Editing a nanobody against Cas2

A tyrosine on a helix of Cas2, the CRISPR-associated endoribonuclease from Clostridiaceae, marked the spot where all three CDR loops of the starting nanobody converged. The structures described here were computed, as was every shift in binding, and none was checked by experiment.

Target sequence: MIKGIVAYDITNNRYRNRLSKILENYAQRVQYSLFEFELPQDVHNKMLQDIEKLYRSYITYAYNAGNVDELTKSIRIYYMCEGCINKRLIYDYGKGDKKDKFII

Starting nanobody: QVQLQESGGGLVQPGGSLRLSCTASESIRNMIAIGWYRQISGKERELVARIIIELDTIDYSDSVKGRFTITRDNTKNTVYLQMNSLKRGDTAVYYCNALYVEGFTVSEIWGQGTQVTVSS

A model of the two together, with the target as the first chain:
Amino acid sequence: MIKGIVAYDITNNRYRNRLSKILENYAQRVQYSLFEFELPQDVHNKMLQDIEKLYRSYITYAYNAGNVDELTKSIRIYYMCEGCINKRLIYDYGKGDKKDKFII
Amino acid sequence: QVQLQESGGGLVQPGGSLRLSCTASESIRNMIAIGWYRQISGKERELVARIIIELDTIDYSDSVKGRFTITRDNTKNTVYLQMNSLKRGDTAVYYCNALYVEGFTVSEIWGQGTQVTVSS
Repeated sequence: MIKGIVAYDITNNRYRNRLSKILENYAQRVQYSLFEFELPQDVHNKMLQDIEKLYRSYITYAYNAGNVDELTKSIRIYYMCEGCINKRLIYDYGKGDKKDKFII
Repeated sequence: QVQLQESGGGLVQPGGSLRLSCTASESIRNMIAIGWYRQISGKERELVARIIIELDTIDYSDSVKGRFTITRDNTKNTVYLQMNSLKRGDTAVYYCNALYVEGFTVSEIWGQGTQVTVSS
């Protein structure tokens, strides 16, 4: 299993929503622009292909429209070992959902 | 790293023609866009002509429409700017420019520039 997070700062609503929709097929949203994933190798490779295709489309759109600010927006993917992700700390109001609990 | 090599600049009389070439060190087919900008002395760089490879579209500035034609040869990784009916106002340094994406990184690359001088 390949584990990590996807973080992004895309400000264009249409492309941000498209990216979010892609990521919901692969990962769980944990904050506005932050998703956590835990995937088999082949599914992870598919997620990367889908994200790269969207990013290329976004840059093409931004460039064609002359939107210089949008050309500076990025998508970041950070990988974590299994032991490291299991030690994560979550500070929230304590409302449970299917994945969240306090980890101290 | 992608590199762009320009050629074809020079001195020409009004009404004359020049053809600029820009050869890329990597495949043009994989770029987002490639084209030509110019810097007229005392002004900012301005778009002359570009091919948006992903969209298979061409943009020209209004000042060159009907006089300049951009084309590409993917087998030679080369983009051409045919400049006809040149005017003194076309005197500038002409720069090749390319935009490409590697993974999640945007790269913009400029050539060194080639001088075009339209003078009698």

Residues were numbered consecutively along each chain, not by an antibody scheme. That tyrosine, target Tyr63, lay against binder Ala33, Arg50 and Leu99. CDR1 and CDR2 covered target Arg56, Thr60 and Asn64, with a salt bridge from binder Glu54 to Arg56. CDR3 ran along target Tyr55 and Ile59 to a largely hydrophobic patch around Ile51 and Ile77. Each candidate was compared with the parent, the best design up to that point.

Candidate 1 carried p.Val106Ala in CDR3, and the modelled interaction got stronger. Valine had rested against target Tyr55 and Ile59. Alanine kept only Ile59, and binder Phe104 also lost its packing on Tyr55, so the contacts did not explain the gain. A branched side chain may have crowded the loop this close to the helix. The candidate became the parent.

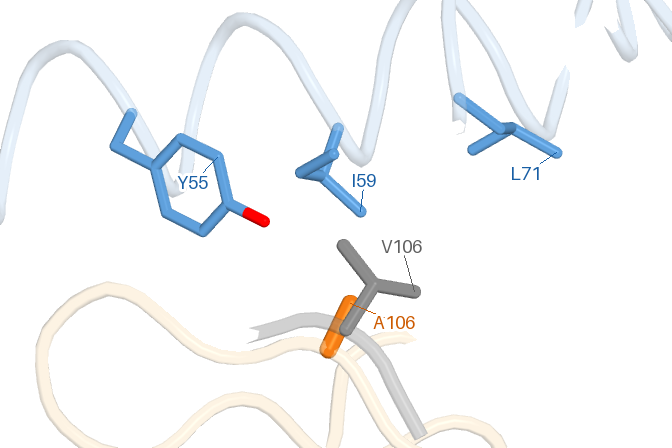
The p.Val106Ala edit, with the old side chain in gray, the new one in orange, and target Tyr55, Ile59 and Leu71 in blue. Dashes in these pictures mark polar contacts in a single prediction; the description keeps to bonds found in a majority of the models.

Candidate 2, p.Ile52Leu in CDR2, was predicted to bind worse. Both isomers packed against target Tyr63 and Asn64, and new contacts even appeared between binder Ile32 and target Ile59 and between binder Phe104 and target Tyr55. Nothing there accounted for the decline, though isoleucine's branching near the backbone may have fitted the space better. Ile52 stayed.

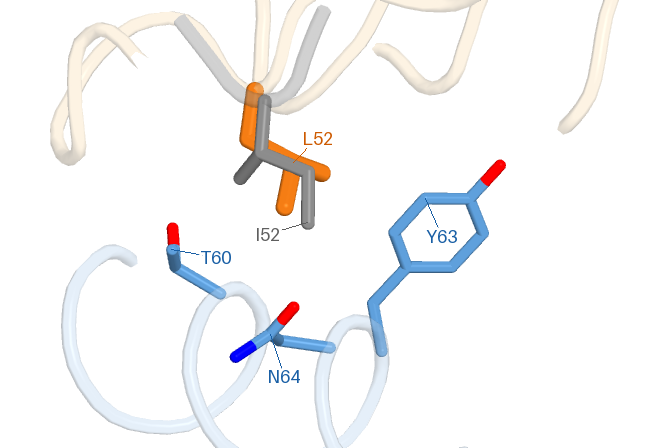
The p.Ile52Leu edit beside target Thr60, Tyr63 and Asn64.

Candidate 3 introduced p.Gly103Arg in CDR3, and predicted affinity was about the same. Glycine had only grazed target Glu52 and Tyr55, whereas arginine hydrogen-bonded to Glu52 through its backbone, with no salt bridge from the new charge. Binder Phe104 reached target Leu48 and the backbone of binder Ala106 bonded to target Tyr55, but binder Arg50 lost a hydrogen bond to target Tyr63. These changes may have offset one another. The edit was not kept.

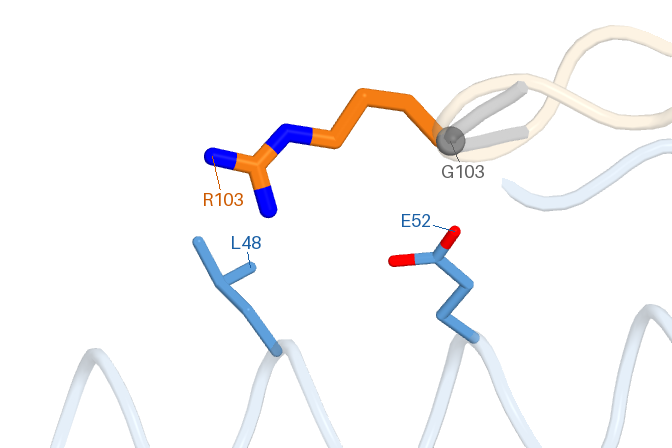
The p.Gly103Arg edit with target Leu48 and Glu52.

With p.Ile52Thr, candidate 4 was disfavored by the calculation. Threonine traded the packing on target Tyr63 and Asn64 for a hydrogen bond to Asn64. Nearby, binder Arg50 lost its bond to Tyr63 and binder Leu55 came away from Asn64, while CDR3 contacts shifted, including a new bond from binder Asn97 to Tyr63. Threonine branches as isoleucine does but is smaller and polar, so the two results at this position suggested that both shape and nonpolar bulk mattered. The parent was retained.

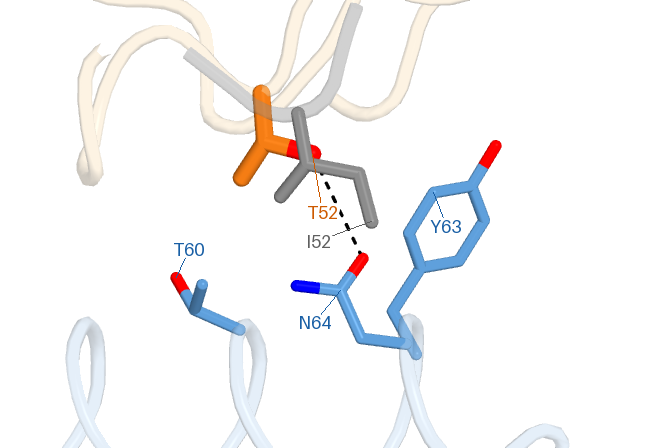
The p.Ile52Thr edit beside target Thr60, Tyr63 and Asn64.

In candidate 5, p.Phe104Trp in CDR3 was predicted to diminish binding. Phenylalanine had sat against target Ile51, Glu52 and Ile77. Tryptophan kept these, extended to target Leu48 and Ile75, and made a backbone hydrogen bond to target Tyr55. The wider footprint gave no reason for the loss, although the larger ring may have fitted only with strain. The edit was dropped.

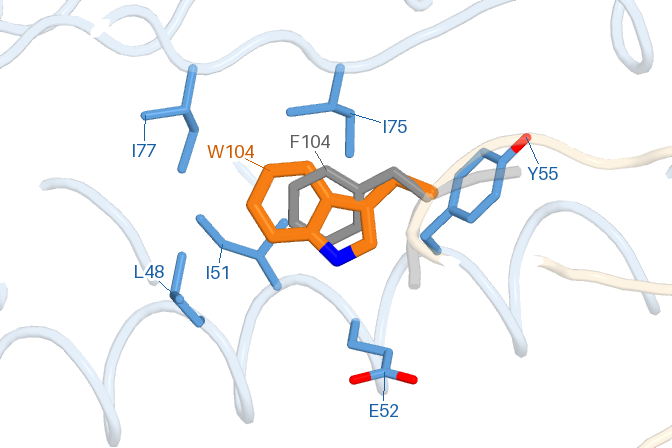
The p.Phe104Trp edit among target Leu48, Ile51, Glu52, Tyr55, Ile75 and Ile77.

Candidate 6, p.Met31Phe in CDR1, left the modelled interaction essentially unchanged. Either side chain merely brushed target Arg56, so the ring apparently found little to bury itself against. Binder Ile32 lost its packing on Arg56, and binder Ala106 gained a backbone bond to target Tyr55. Met31 remained.

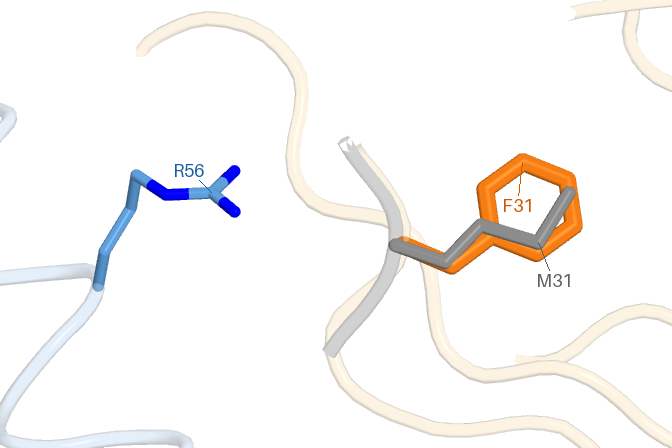
The p.Met31Phe edit near target Arg56.

Candidate 7 combined p.Ile32Leu/p.Leu55Phe/p.Asp59Asn, and predicted affinity fell. In CDR1, Leu32 held target Arg56 but let go of Thr60. In CDR2, Phe55 kept target Thr60 and moved from Asn64 to Ser57 and Tyr61, while binder position 59 stayed at the fringe of Asn64. Binder Arg50 exchanged its hydrogen bond to target Tyr63 for contacts with Asn64. The backbone bond from binder Asn30 to target Arg56 disappeared, as did the packing of binder Val101 on target Ile59. The fit along the helix seemed disturbed, but no single edit could be blamed, and none was kept.

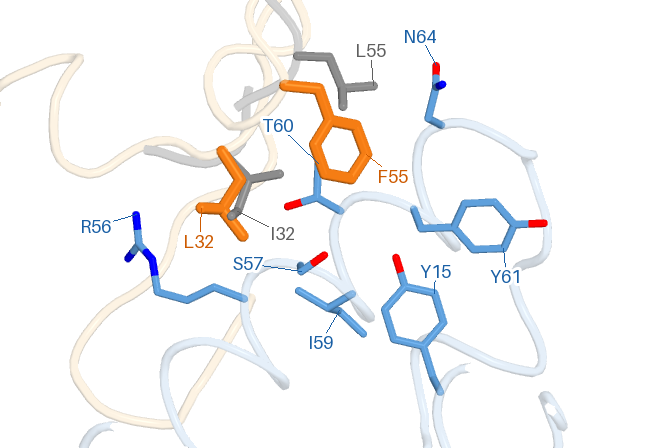
The p.Ile32Leu/p.Leu55Phe edits with target residues including Arg56, Ser57, Thr60, Tyr61 and Asn64.

For candidate 8, p.Leu55Ile was neither favored nor disfavored by the calculation. Isoleucine lay against target Thr60 and Asn64 just as leucine had, and no other contact changed. Unlike binder position 52, this spot appeared to accept either isomer. The parent stood.

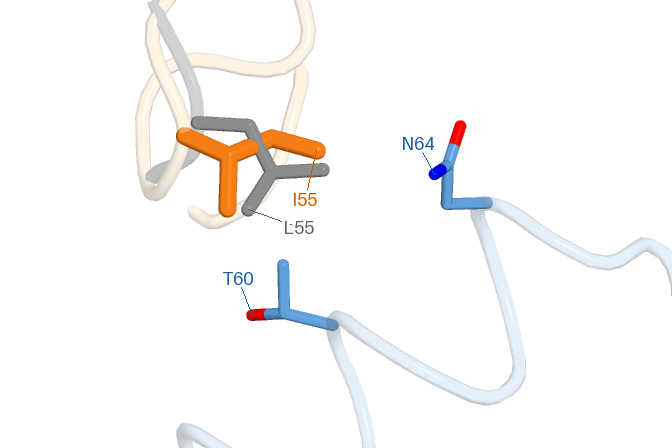
The p.Leu55Ile edit beside target Thr60 and Asn64.

Candidate 9 carried p.Glu108Met in CDR3, which was predicted to boost binding. Glutamate had made no lasting contact with Cas2, whereas methionine packed against target Tyr63. A flexible, nonpolar side chain suits an aromatic ring, which probably contributed. Tyr63 also gained a hydrogen bond from Tyr37 of the binder framework while losing one from binder Arg50. Binder Leu99 and Phe104 picked up target Ile59 and Leu48, respectively. This design, with Ala106 and Met108, became the parent.

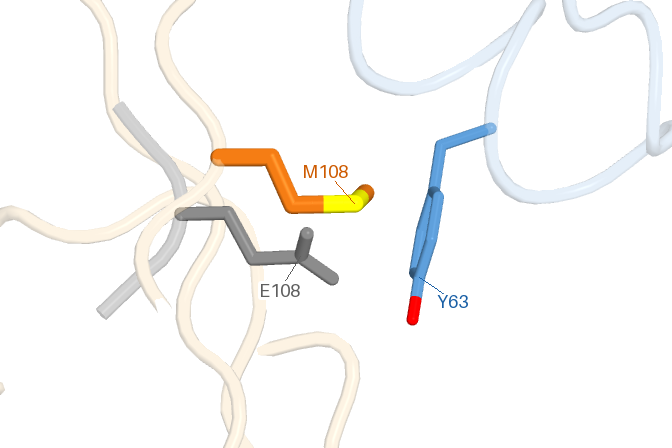
The p.Glu108Met edit next to target Tyr63.

Candidate 10 brought together p.Ile32Val/p.Arg50Gln/p.Phe104Met, and the modelled interaction got weaker. Binder Val32 preserved the packing on target Arg56 and Thr60. Binder Gln50 still lay against target Tyr63 but bonded to its side chain instead of its backbone, and binder Ile52 lost contact with that tyrosine. Binder Met104 covered most of the hydrophobic patch but gave up target Leu48 and the backbone bonds to target Tyr55 and Ile75. Binder Glu54 gained packing on target Arg56. The cost could have arisen at either end of the site, and the set was discarded.

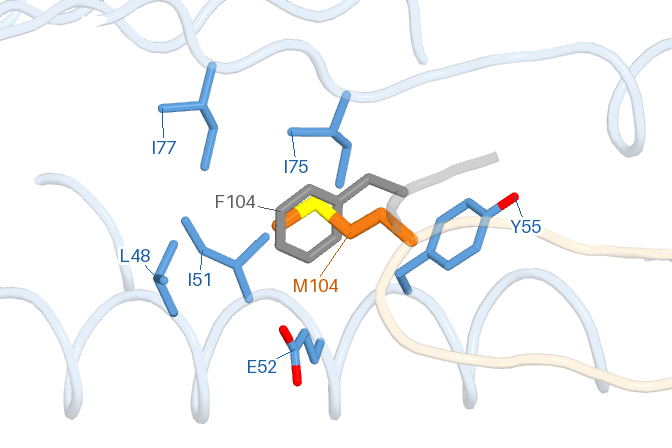
The p.Phe104Met edit among target Leu48, Ile51, Glu52, Tyr55, Ile75 and Ile77.

Candidate 11, p.Leu55Thr/p.Leu99Phe/p.Ala106Leu, was predicted to bind far worse. In the parent, Leu55 had touched target Thr60 and Asn64, Leu99 had spanned target Ile59 and Tyr63, and Ala106 had sat on target Ile59 with its backbone bonded to Tyr55. The edited nanobody could not be placed reliably on Cas2, so there were no new contacts to interpret. Enlarging two side chains facing the helix may have caused crowding, in keeping with the earlier preference for alanine over valine, but the edits were not separated. None went forward.

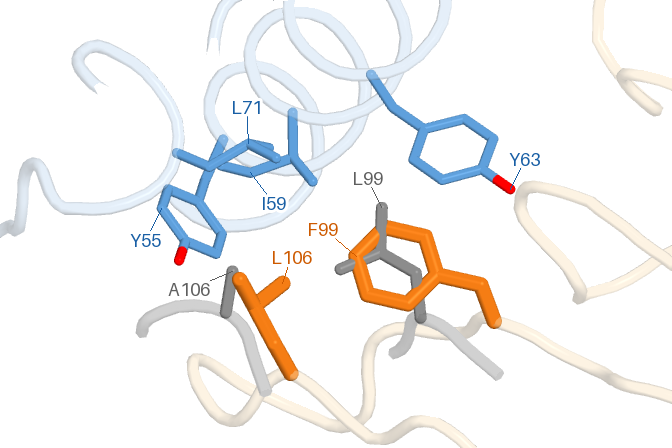
The p.Leu99Phe/p.Ala106Leu edits with target Tyr55, Ile59, Tyr63 and Leu71.

With p.Tyr100Asp in candidate 12, predicted affinity held roughly level. Although this CDR3 position lay between the contacting binder residues Leu99 and Val101, neither tyrosine nor aspartate engaged the target consistently. That probably explained why so large a chemical change was tolerated. Tyr100 stayed.

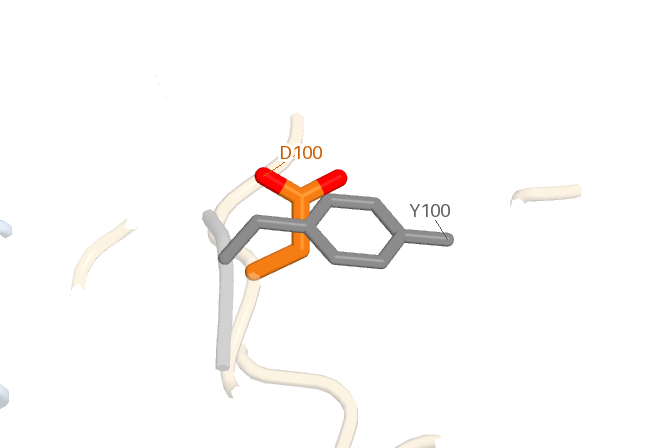
The p.Tyr100Asp edit, with no target residue near enough to draw.

Candidate 13, p.Ile34Val in CDR1, was predicted to bind much like the parent. Neither residue made a stable contact with Cas2, so the missing methyl group presumably took nothing from the interface. The edit was set aside.

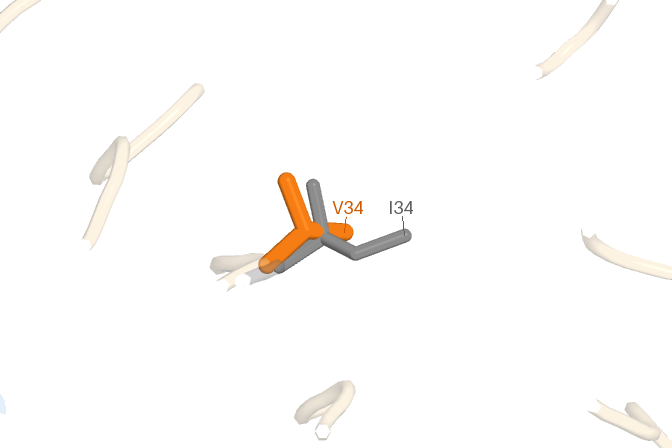
The p.Ile34Val edit, with no target residue within drawing range.

In candidate 14, p.Thr57Ser in CDR2 made no appreciable difference to the modelled interaction. Both residues are small and carry a hydroxyl, and neither held on to the target, perhaps for lack of reach. The parent was unchanged.

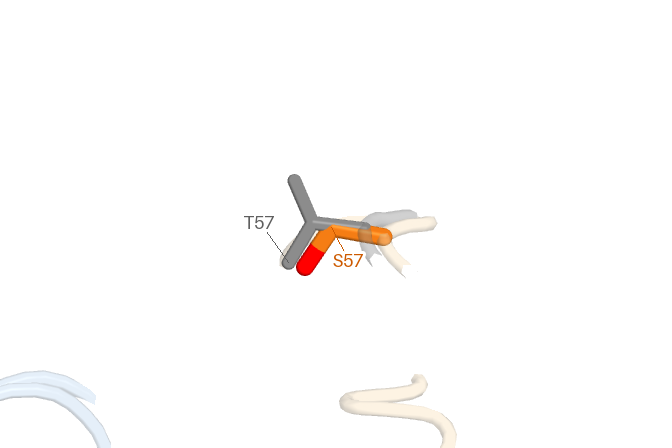
The p.Thr57Ser edit, with no target residue close enough to appear.

Candidate 15 carried p.Leu55Met/p.Asp59Asn/p.Phe104Asp, and predicted affinity fell sharply. Binder Met55 retained target Thr60 and Asn64, and binder Asn59 remained marginal. Binder Asp104, however, lost all the packing on target Leu48, Ile51, Glu52, Ile75 and Ile77, along with the backbone hydrogen bonds. Binder Val101 came off target Tyr55 and Ile59, and binder Ala106 swapped its bond to Tyr55 for packing. A carboxylate is costly to bury among nonpolar groups and beside a glutamate, making Asp104 the likeliest cause, though it was not tested alone. The edits were dropped.

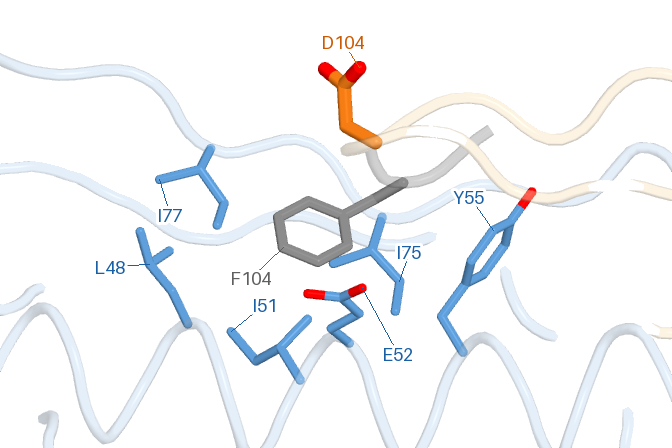
The p.Phe104Asp edit with target Leu48, Ile51, Glu52, Tyr55, Ile75 and Ile77.

Candidate 16, p.Thr57Lys/p.Phe104Leu/p.Thr105Arg, was predicted to bind better. The long side chain of binder Lys57 made a hydrogen bond to target Asn64 that threonine had not. Binder Leu104 gave up target Leu48 and the backbone bonds, but kept target Ile51, Glu52, Ile75 and Ile77 and added packing on Tyr55. Binder Arg105 only skimmed target Tyr55, much as threonine had. Elsewhere, binder Arg50 bonded to the backbone of target Asn64, and binder Glu54 packed against target Arg56. The gain may have come from the polar contacts at Asn64, the fit of leucine, or both, but no edit could be credited individually. All three were kept.

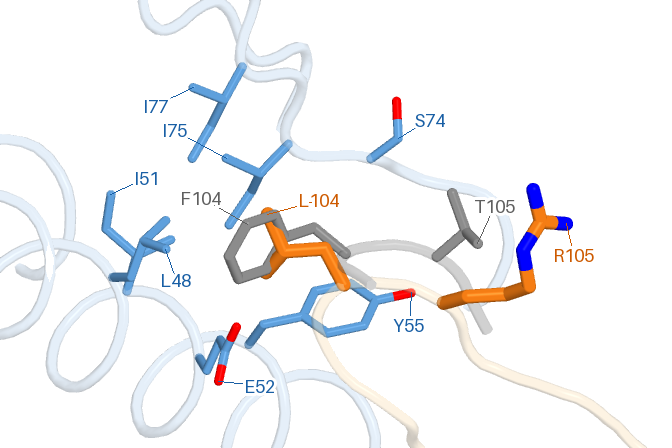
The p.Phe104Leu/p.Thr105Arg edits with target Leu48, Ile51, Glu52, Tyr55, Ser74, Ile75 and Ile77.

The best design overall was candidate 16, which differed from the start by p.Thr57Lys/p.Phe104Leu/p.Thr105Arg/p.Val106Ala/p.Glu108Met. It was predicted to bind far better than the starting nanobody, and its interface was modelled with confidence.

Final nanobody: QVQLQESGGGLVQPGGSLRLSCTASESIRNMIAIGWYRQISGKERELVARIIIELDKIDYSDSVKGRFTITRDNTKNTVYLQMNSLKRGDTAVYYCNALYVEGLRASMIWGQGTQVTVSS

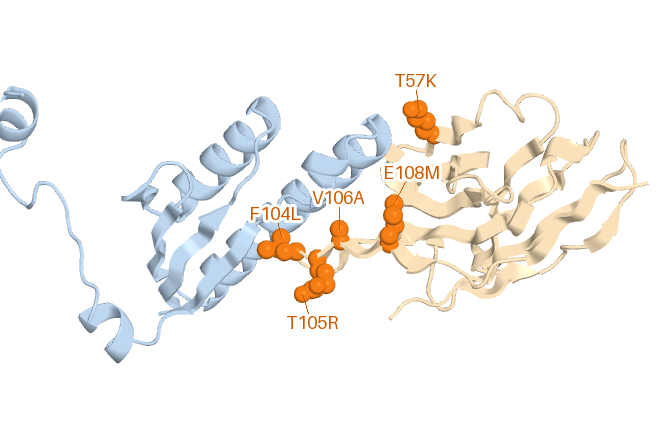
The whole final complex, with Cas2 in pale blue, the nanobody in pale orange, and side chains that differ from the start as orange spheres.

The predictions favored a binder that surrounded target Tyr63 with the nonpolar side chains of Ala33, Ile52, Leu99 and Met108, supported by hydrogen bonds from binder Tyr37 and Arg50. Isoleucine was preferred to leucine or threonine at binder position 52, while position 55 accepted leucine or isoleucine. Target Arg56 was held by binder Asn30, Ile32 and the acidic Glu54, and binder Lys57 reached target Asn64 as part of a favored combination. Against target Tyr55 and Ile59, the calculation favored a small residue, alanine, at binder position 106 alongside Val101. The patch around target Ile51, Ile75 and Ile77 was best served by leucine or phenylalanine at binder position 104, where tryptophan was disfavored. On the less certain evidence of combined edits, the predictions also argued against an acidic residue at that position and against added bulk at binder positions 99 and 106. The single edits at binder positions 31, 34, 100 and 103, at or beyond the edge of the interface, offered no predicted benefit.